# Designing an antibody Fv against an Olivibacter winged helix-turn-helix domain-containing protein

Target: MDVKEFLKTNPDINLASIASKMWPTNKSAKTYLSRKLSGEGDRPWTDKDSAKAKEVLKQLSDEIQRLLK

Starting Fv, numbered sequentially along each chain: VH: QVQLVQSGAEVKKPGSSVKVSCKASGGTFNNFAISWVRQAPGQGLEWMGWITLDPDETNYAQKFQGRVIITADESSNTAYMELNSLKSEDTAVYYCAKPEDDDFDEDDDVFTRPLAIWGQGTMVTVSS VL: DIVLTQTPLSLPVSLGDQASISCRSSQSLVDSDGKTYLHWYLQKPGQSPKLLIYKASNRDSGVPDRFSGSGSGTDFTLKISRVEAEDLGVYFCSQSLKWSSKTFGAGTKLELK

This is the structural model for those sequences.
Amino acid sequence: MDVKEFLKTNPDINLASIASKMWPTNKSAKTYLSRKLSGEGDRPWTDKDSAKAKEVLKQLSDEIQRLLK
Amino acid sequence: QVQLVQSGAEVKKPGSSVKVSCKASGGTFNNFAISWVRQAPGQGLEWMGWITLDPDETNYAQKFQGRVIITADESSNTAYMELNSLKSEDTAVYYCAKPEDDDFDEDDDVFTRPLAIWGQGTMVTVSS
Amino acid sequence: DIVLTQTPLSLPVSLGDQASISCRSSQSLVDSDGKTYLHWYLQKPGQSPKLLIYKASNRDSGVPDRFSGSGSGTDFTLKISRVEAEDLGVYFCSQSLKWSSKTFGAGTKLELK
């Protein structure tokens, strides 16, 4: 399962929060992410998108790991 | 409101390149896509491509892929369109255009918004 | 690419006439959010294009109410209830639905008889 599919299918992930961290100055980040995930309007999902998403999820994962110790 | 001011007319030889600038005053490029659209004399409008700055994305119409480079300098609020390997068919007025800036509460993103603000156009003439 | 076909290509009018311009899309311009991504521009002689109507039927700020847009899916119409001299020029429809393939219709020239 790649990160695009994880974001598309996991109901426990807040996409608006993820998007705002991927693109911190973009006030439309939530909608932009949603359309890239769905492919609406032939929008591509790129290696750059995967890298940004993994970075944000890694930060969340590190925080969760600290809490579980 | 926001105005887009473009560089002056250019006369070029076939095989050369042109770089047209587009400076925003009264606003910024960093929230919305900046499109380049051209119009040959007596012809319709042709979208060439665009750039945004968060996300940092570019996209070019297939016809221009490999010949056009669109860039932006956020610090100077200026976008650029460079067209290489010029041919006489590239003689046209080149416009920059962008969506309205103050649509912050809209759920639409920059890639679906209409072009509300247009530069004055830059005539590029390609002749020997 | 989505093809936009405008008719007529030339529309001669007298001032005060009603005018009607058609735009037909090769594909539906409605996306999954239910919104329609068809827009209308006016280019007056010697000027840059100006946005008139966005998302099929919404007038841009400052556009007189004699301009109205309608349609959905693939068939769209721009109407001018009473043509004034300032309305003369070339009207373009445009779609913004596709990320990498923005397109314009060929234009309709509104001109005096």
């Amino acid at each position: 399962m790649d990160v695009k599919e994880f974001l598309k299918t996991n109901p426990d992930i807040n996409l608006a929060s993820i998007a705002s961290k991927m693109w911190p100055t973009n006030k439309s980040a939530k909608t932009y992410l949603s359309r890239k995930l769905s492919g609406e309007g032939d929008r591509p999902w790129t290696d750059k998108d995967s890298a940004k998403a993994k970075e944000v999820l890694k930060q969340l994962s590190d925080e969760i790991q600290r809490l579980l110790k | 409101q926001v105005q887009l001011v473009q560089s002056g007319a250019e006369v070029k030889k076939p095989g050369s390149s042109v770089k047209v600038s587009c400076k925003a005053s009264g606003g910024t490029f960093n929230n919305f896509a900046i499109s380049w659209v051209r119009q040959a004399p007596g012809q319709g409008l042709e979208w060439m491509g665009w750039i945004t700055l968060d996300p940092d994305e570019t996209n070019y119409a297939q016809k221009f892929q490999g010949r056009v480079i669109i860039t932006a300098d956020e610090s100077s609020n200026t976008a650029y369109m460079e067209l290489n390997s010029l041919k006489s068919e590239d003689t046209a007025v080149y416009y920059c255009a962008k969506p309205e800036d103050d649509d912050f509460d809209e759920d639409d993103d920059v890639f679906t918004r209409p072009l509300a603000i247009w530069g004055q156009g830059t005539m590029v003439t390609v002749s020997s | 690419d989505i093809v936009l076909t405008q008719t007529p290509l030339s529309l001669p009018v007298s001032l005060g006439d009603q005018a009607s311009i058609s735009c037909r899309s090769s594909q539906s311009l409605v996306d999954s959010d239910g919104k329609t991504y068809l827009h209308w521009y006016l280019q007056k002689p010697g000027q840059s294009p100006k946005l008139l109507i966005y998302k099929a039927s919404n007038r841009d700020s400052g556009v007189p109410d004699r301009f109205s847009g309608s349609g959905s899916g693939t068939d769209f119409t721009l109407k001018i209830s009473r043509v004034e001299a300032e309305d003369l020029g070339v009207y373009f429809c445009s779609q913004s639905l596709k990320w990498s393939s923005k397109t314009f219709g060929a234009g309709t020239k509104l001109e005096l008889k």

All structures and effects on binding here are computed rather than measured.

## Heavy D54S and heavy F111E

According to the prediction, this candidate binds worse than the incumbent, our starting design. Heavy D54, in CDR-H2, normally lies against target W23 and hydrogen-bonds to T25 and N26, while heavy F111, in CDR-H3, rests on target Y32 and R43. The candidate cannot be placed reliably, so its contacts offer no explanation.

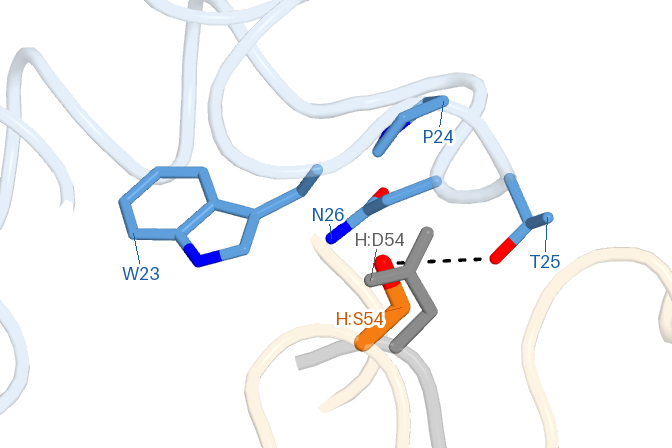
Heavy D54S near target W23, T25 and N26, with the old side chain gray, the new orange and target residues blue. Throughout, dashed lines are the polar contacts of just the one model drawn; the discussion ignores those that don't recur across predictions.

## Heavy D54L and light D31E

By the model's reckoning, this pair makes a weaker binder. Leucine at heavy 54 touches target T25 but gives up aspartate's hydrogen bonds. In CDR-L1, glutamate at light 31 loses the salt bridge to target R35 while keeping a negative charge beside target E40.

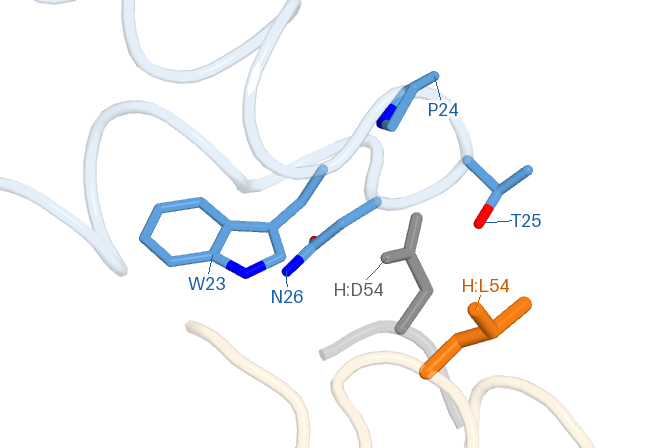
Heavy D54L with target W23 through N26.

## Light D31S

Predicted binding after light D31S is stronger. Serine gives up the salt bridge to target R35 but hydrogen-bonds to target E40, where aspartate brought a like charge. Relieving that repulsion probably outweighs the lost bridge. This candidate becomes the incumbent.

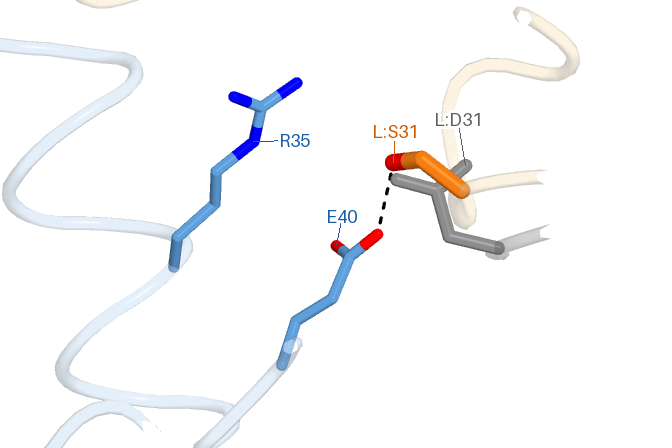
Light D31S with target R35 and E40.

## Heavy D54S and heavy D109G

Together, these edits are expected to bind far less tightly. Heavy D109, in CDR-H3, lies against target Y32 and forms salt bridges with R35 and R43, which glycine cannot do. The carboxylate at heavy 54 also goes. With no dependable pose, we cannot apportion the damage.

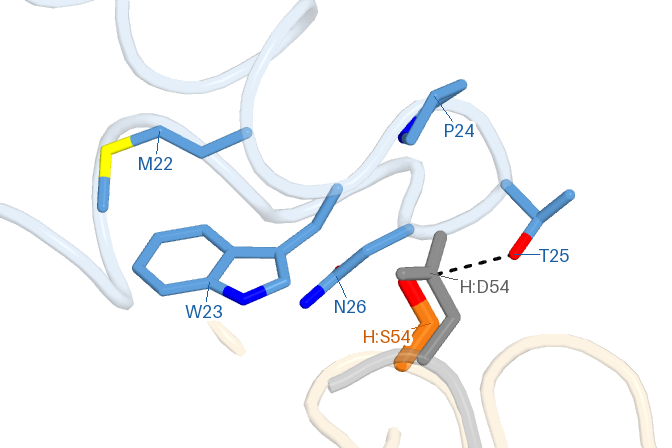
Heavy D54S with target M22 through N26.

## Heavy F104D and heavy D109S

The prediction puts this candidate far below the incumbent. In CDR-H3, heavy 104 leaves target K27 and S28, and serine at heavy 109 forms neither salt bridge. Heavy T112 and light Y37 also lose their hydrogen bonds to target R35. Heavy D108 picks up target R43 and T31, apparently without compensating.

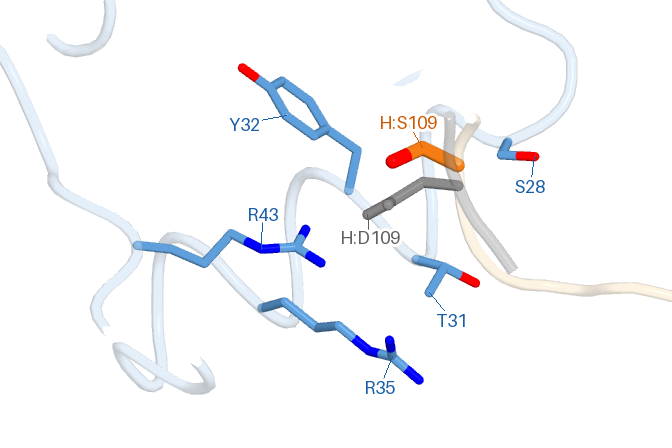
Heavy D109S with target Y32, R35 and R43.

## Heavy E57M and heavy D109S

The model rates this a far weaker binder. In the incumbent, heavy E57 of CDR-H2 hydrogen-bonds to target Y32 and pairs with K36, though it sits near the like-charged D49. The edits remove two acids that face basic residues, a plausible cost, but the candidate's pose is too uncertain to confirm it.

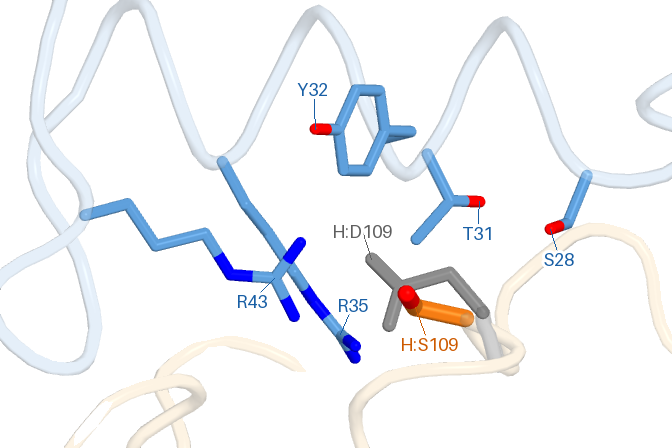
Heavy D109S, laid onto the earlier design's pose, with target Y32, R35 and R43.

## Heavy V110R and light S32K

Computed binding after these edits is stronger. Lysine at light 32, in CDR-L1, keeps the backbone hydrogen bond to target E40 and trades serine's other hydrogen bond for packing. Its positive charge may suit that acid, although no salt bridge appears. Heavy 110, in CDR-H3, only grazes the target before and after. Heavy E57 gains packing on target Y32, and light S31 loses its bond to E40. Neither edit can be credited separately, and both enter the incumbent.

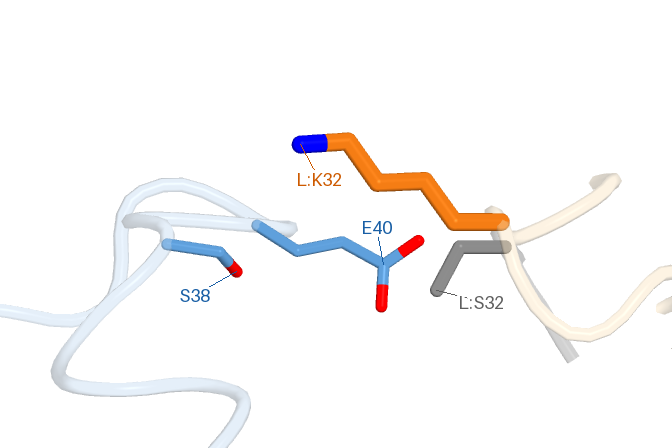
Light S32K with target S38 and E40.

## Heavy P55F and light S31Y

In combination, these edits are expected to bind far less tightly. Phenylalanine extends proline's contacts with target W23 and Y32 to N26 and A29, and tyrosine lies against target R35 and E40. However, neighbouring heavy D54 loses its hold on target W23 and T25. The added bulk may disturb a better arrangement.

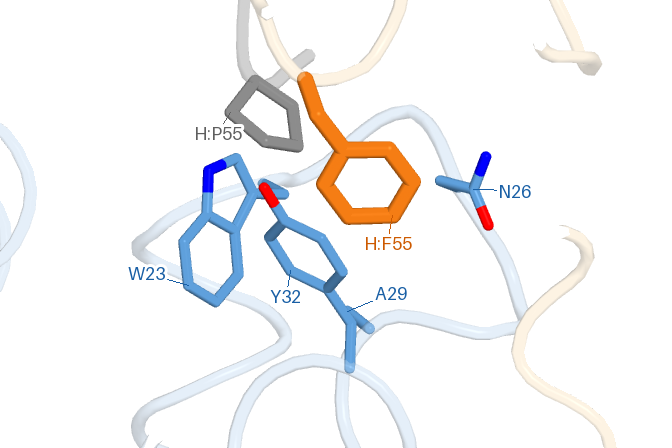
Heavy P55F with target W23, N26, A29 and Y32.

## Heavy P55M and light K98N

According to the prediction, this candidate binds far worse. Methionine touches target W23, N26 and Y32, but heavy D54 again loses W23, along with backbone hydrogen bonds to T25 and N26. In CDR-L3, asparagine only brushes target G41, where lysine rested. A new salt bridge from heavy D56 to target K48 does not rescue the pair.

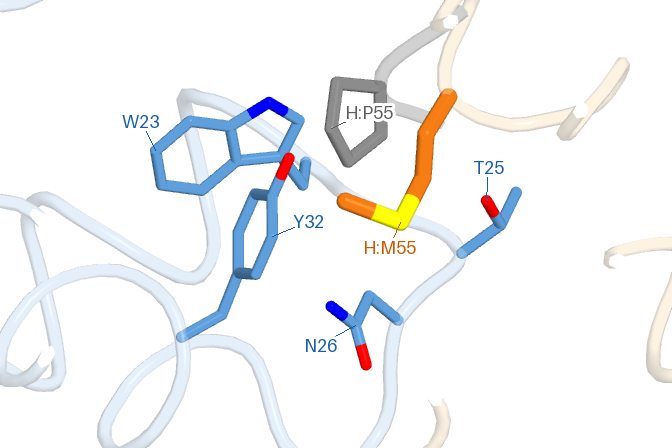
Heavy P55M with target W23, T25, N26 and Y32.

## Heavy F104I

By the model's reckoning, heavy F104I binds about as well as the incumbent. Phenylalanine rests on target K27, whereas isoleucine makes no lasting contact, so this packing seems dispensable. The incumbent keeps F104.

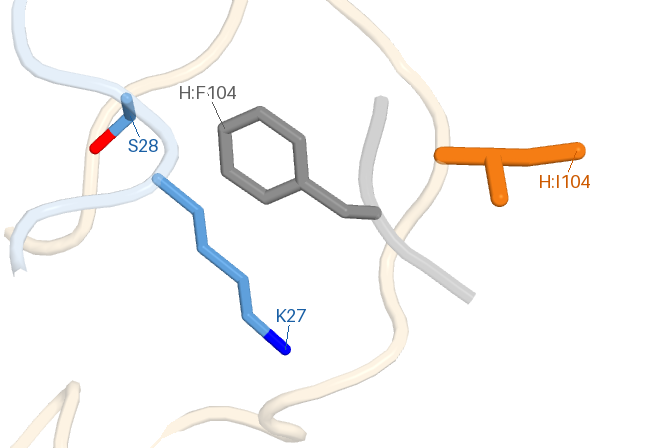
Heavy F104I with target K27 and S28.

## Heavy D54R and heavy D101Q

Predicted binding after these edits is far weaker. Long, positive arginine only skims target T25 and N26, losing aspartate's hydrogen bonds, and heavy E57 and D109 lose their packing on target Y32. Heavy 101, in CDR-H3, has no stable target contact in either form. Heavy 54 is thus the likelier cause, though an indirect effect of D101Q is possible.

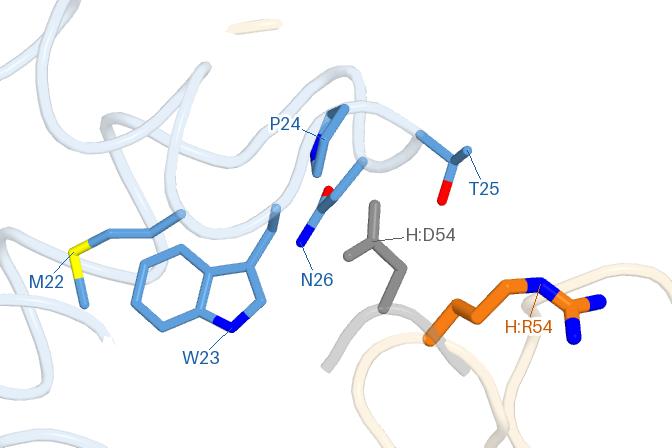
Heavy D54R with target M22 through N26.

## Heavy P55E

Taken alone, heavy P55E is expected to bind less tightly. Glutamate still lies against target W23 and Y32, yet heavy D54 loses W23 and backbone hydrogen bonds to T25 and N26. Every replacement of this proline disturbs D54, suggesting that its rigid ring holds the loop in shape.

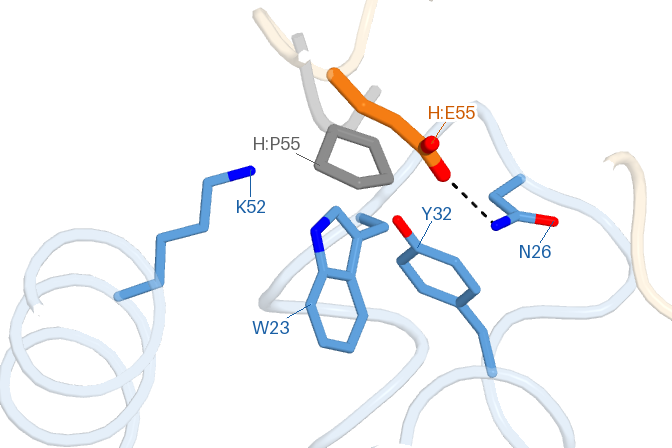
Heavy P55E with target W23, N26, Y32 and K52.

## Heavy D108N and light K98H

The prediction places this candidate below the incumbent. Heavy 108 goes from glancing contacts to a backbone hydrogen bond with target S28, and histidine rests on target G41 as lysine did. Light S31 and L97 gain contacts with target E40, while heavy E57 loses packing on Y32. These contacts do not readily explain the decline.

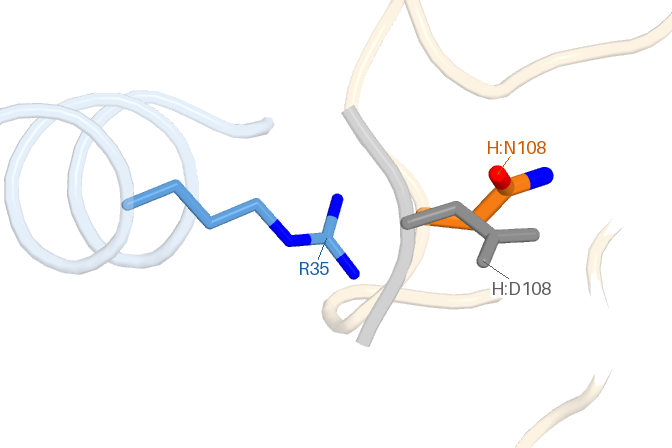
Heavy D108N with target R35.

## Heavy D56E and light K98Y

The model rates this a stronger binder. Heavy 56, in CDR-H2, keeps its backbone hydrogen bond to target K48, and light 98 stays against target G41. A flat ring may suit the exposed backbone of glycine, but the contacts leave the gain unexplained: the shifts at target E40 and Y32 match those of the previous candidate. Both edits join the incumbent.

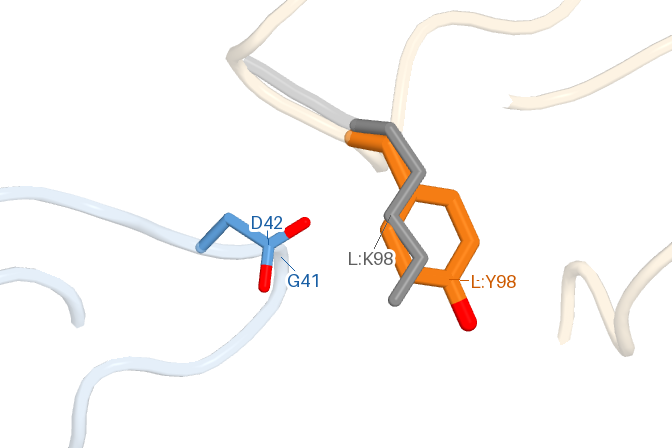
Light K98Y with target G41 and D42.

## Heavy F104Y and heavy F111D

Computed binding after these edits is weaker. Tyrosine loses contact with target K27, and aspartate replaces the packing on target R43 with a salt bridge. Since F104I loses K27 without predicted cost, heavy 111 is the likelier cause. Target R43 may prefer a ring here to another acid.

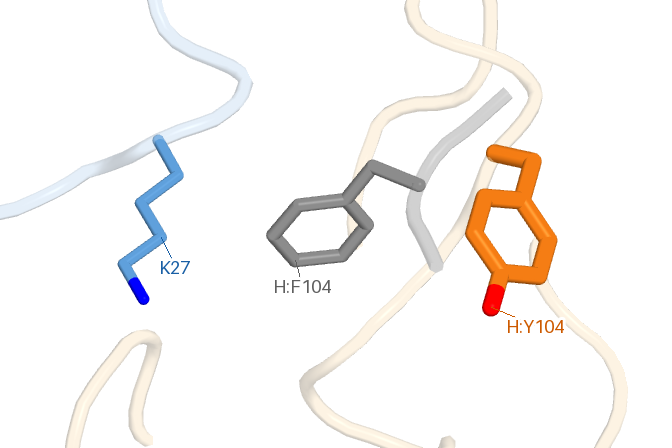
Heavy F104Y with target K27.

## Heavy E57K and light L97Y

Together, these edits are expected to bind far less tightly. Lysine reverses the charge that pairs with target K36, and tyrosine enlarges a CDR-L3 residue resting on target E40. Repulsion or crowding could be responsible, but no trustworthy pose emerges.

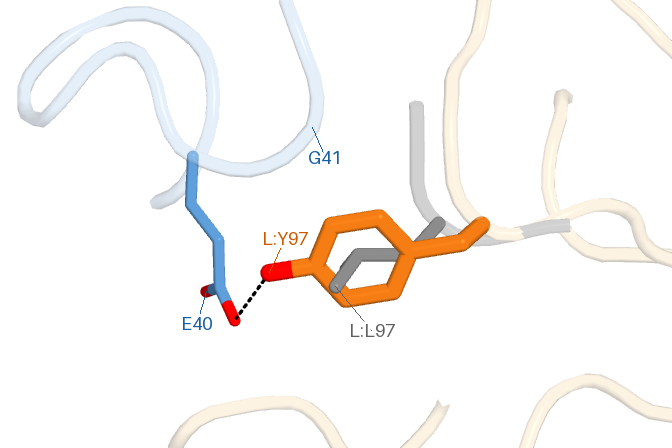
Light L97Y with target E40 and G41.

## Heavy N30D and light D33Q

According to the prediction, this candidate binds about as well as the incumbent. In CDR-H1, heavy 30 goes from grazing target K27 to resting on T25, while heavy N31 loses its hydrogen bond to the K27 backbone. Glutamine at light 33 gives up a salt bridge to target R35. The losses may be minor or offset, and neither edit is kept.

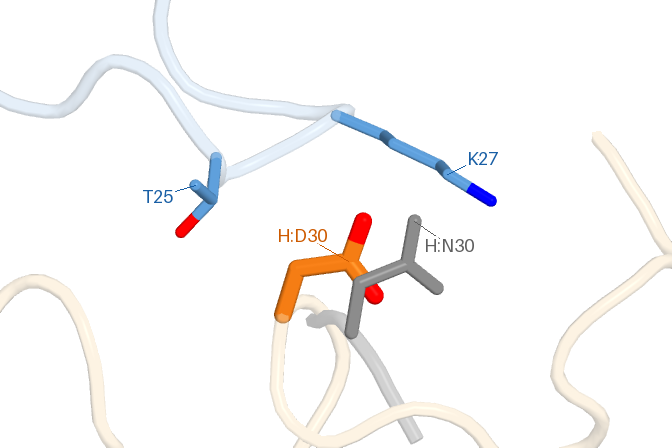
Heavy N30D with target T25 and K27.

## The resulting design

The best design carries heavy D56E and V110R with light D31S, S32K and K98Y. It is predicted to bind far better than the start, with moderate confidence in the interface.

Its sequence: VH: QVQLVQSGAEVKKPGSSVKVSCKASGGTFNNFAISWVRQAPGQGLEWMGWITLDPEETNYAQKFQGRVIITADESSNTAYMELNSLKSEDTAVYYCAKPEDDDFDEDDDRFTRPLAIWGQGTMVTVSS VL: DIVLTQTPLSLPVSLGDQASISCRSSQSLVSKDGKTYLHWYLQKPGQSPKLLIYKASNRDSGVPDRFSGSGSGTDFTLKISRVEAEDLGVYFCSQSLYWSSKTFGAGTKLELK

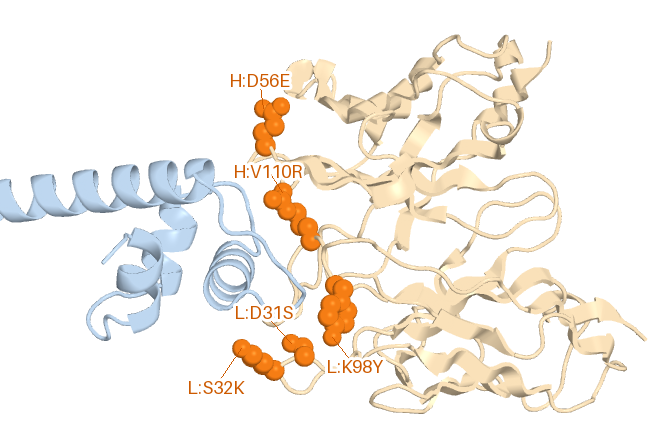
The final complex, with the target pale blue, the binder pale orange and side chains differing from the start as orange spheres.

## What this target wants from a binder

The predictions favor acids facing the target's basic residues: heavy D109 at R35 and R43, and heavy E57 at K36. Heavy T112 and light Y37 add hydrogen bonds to target R35. Against target W23, T25 and N26, they favor the short, hydrogen-bonding heavy D54, supported by rigid heavy P55. Of these positions, only heavy 55 is tested alone.

Near target E40, the predictions favor a small, neutral hydrogen-bond donor at light 31 and accommodate lysine at light 32. Aromatic residues cover target G41 through P44: heavy F111, light Y98 and light W99, which also forms a backbone hydrogen bond with G41. Heavy 104 appears more forgiving.

The modelled results argue against an acid at light 31 or heavy 111, against replacing heavy P55, and against removing the carboxylates at heavy 54, 57 and 109. Extra contacts seem to be worth little when they disturb these anchors.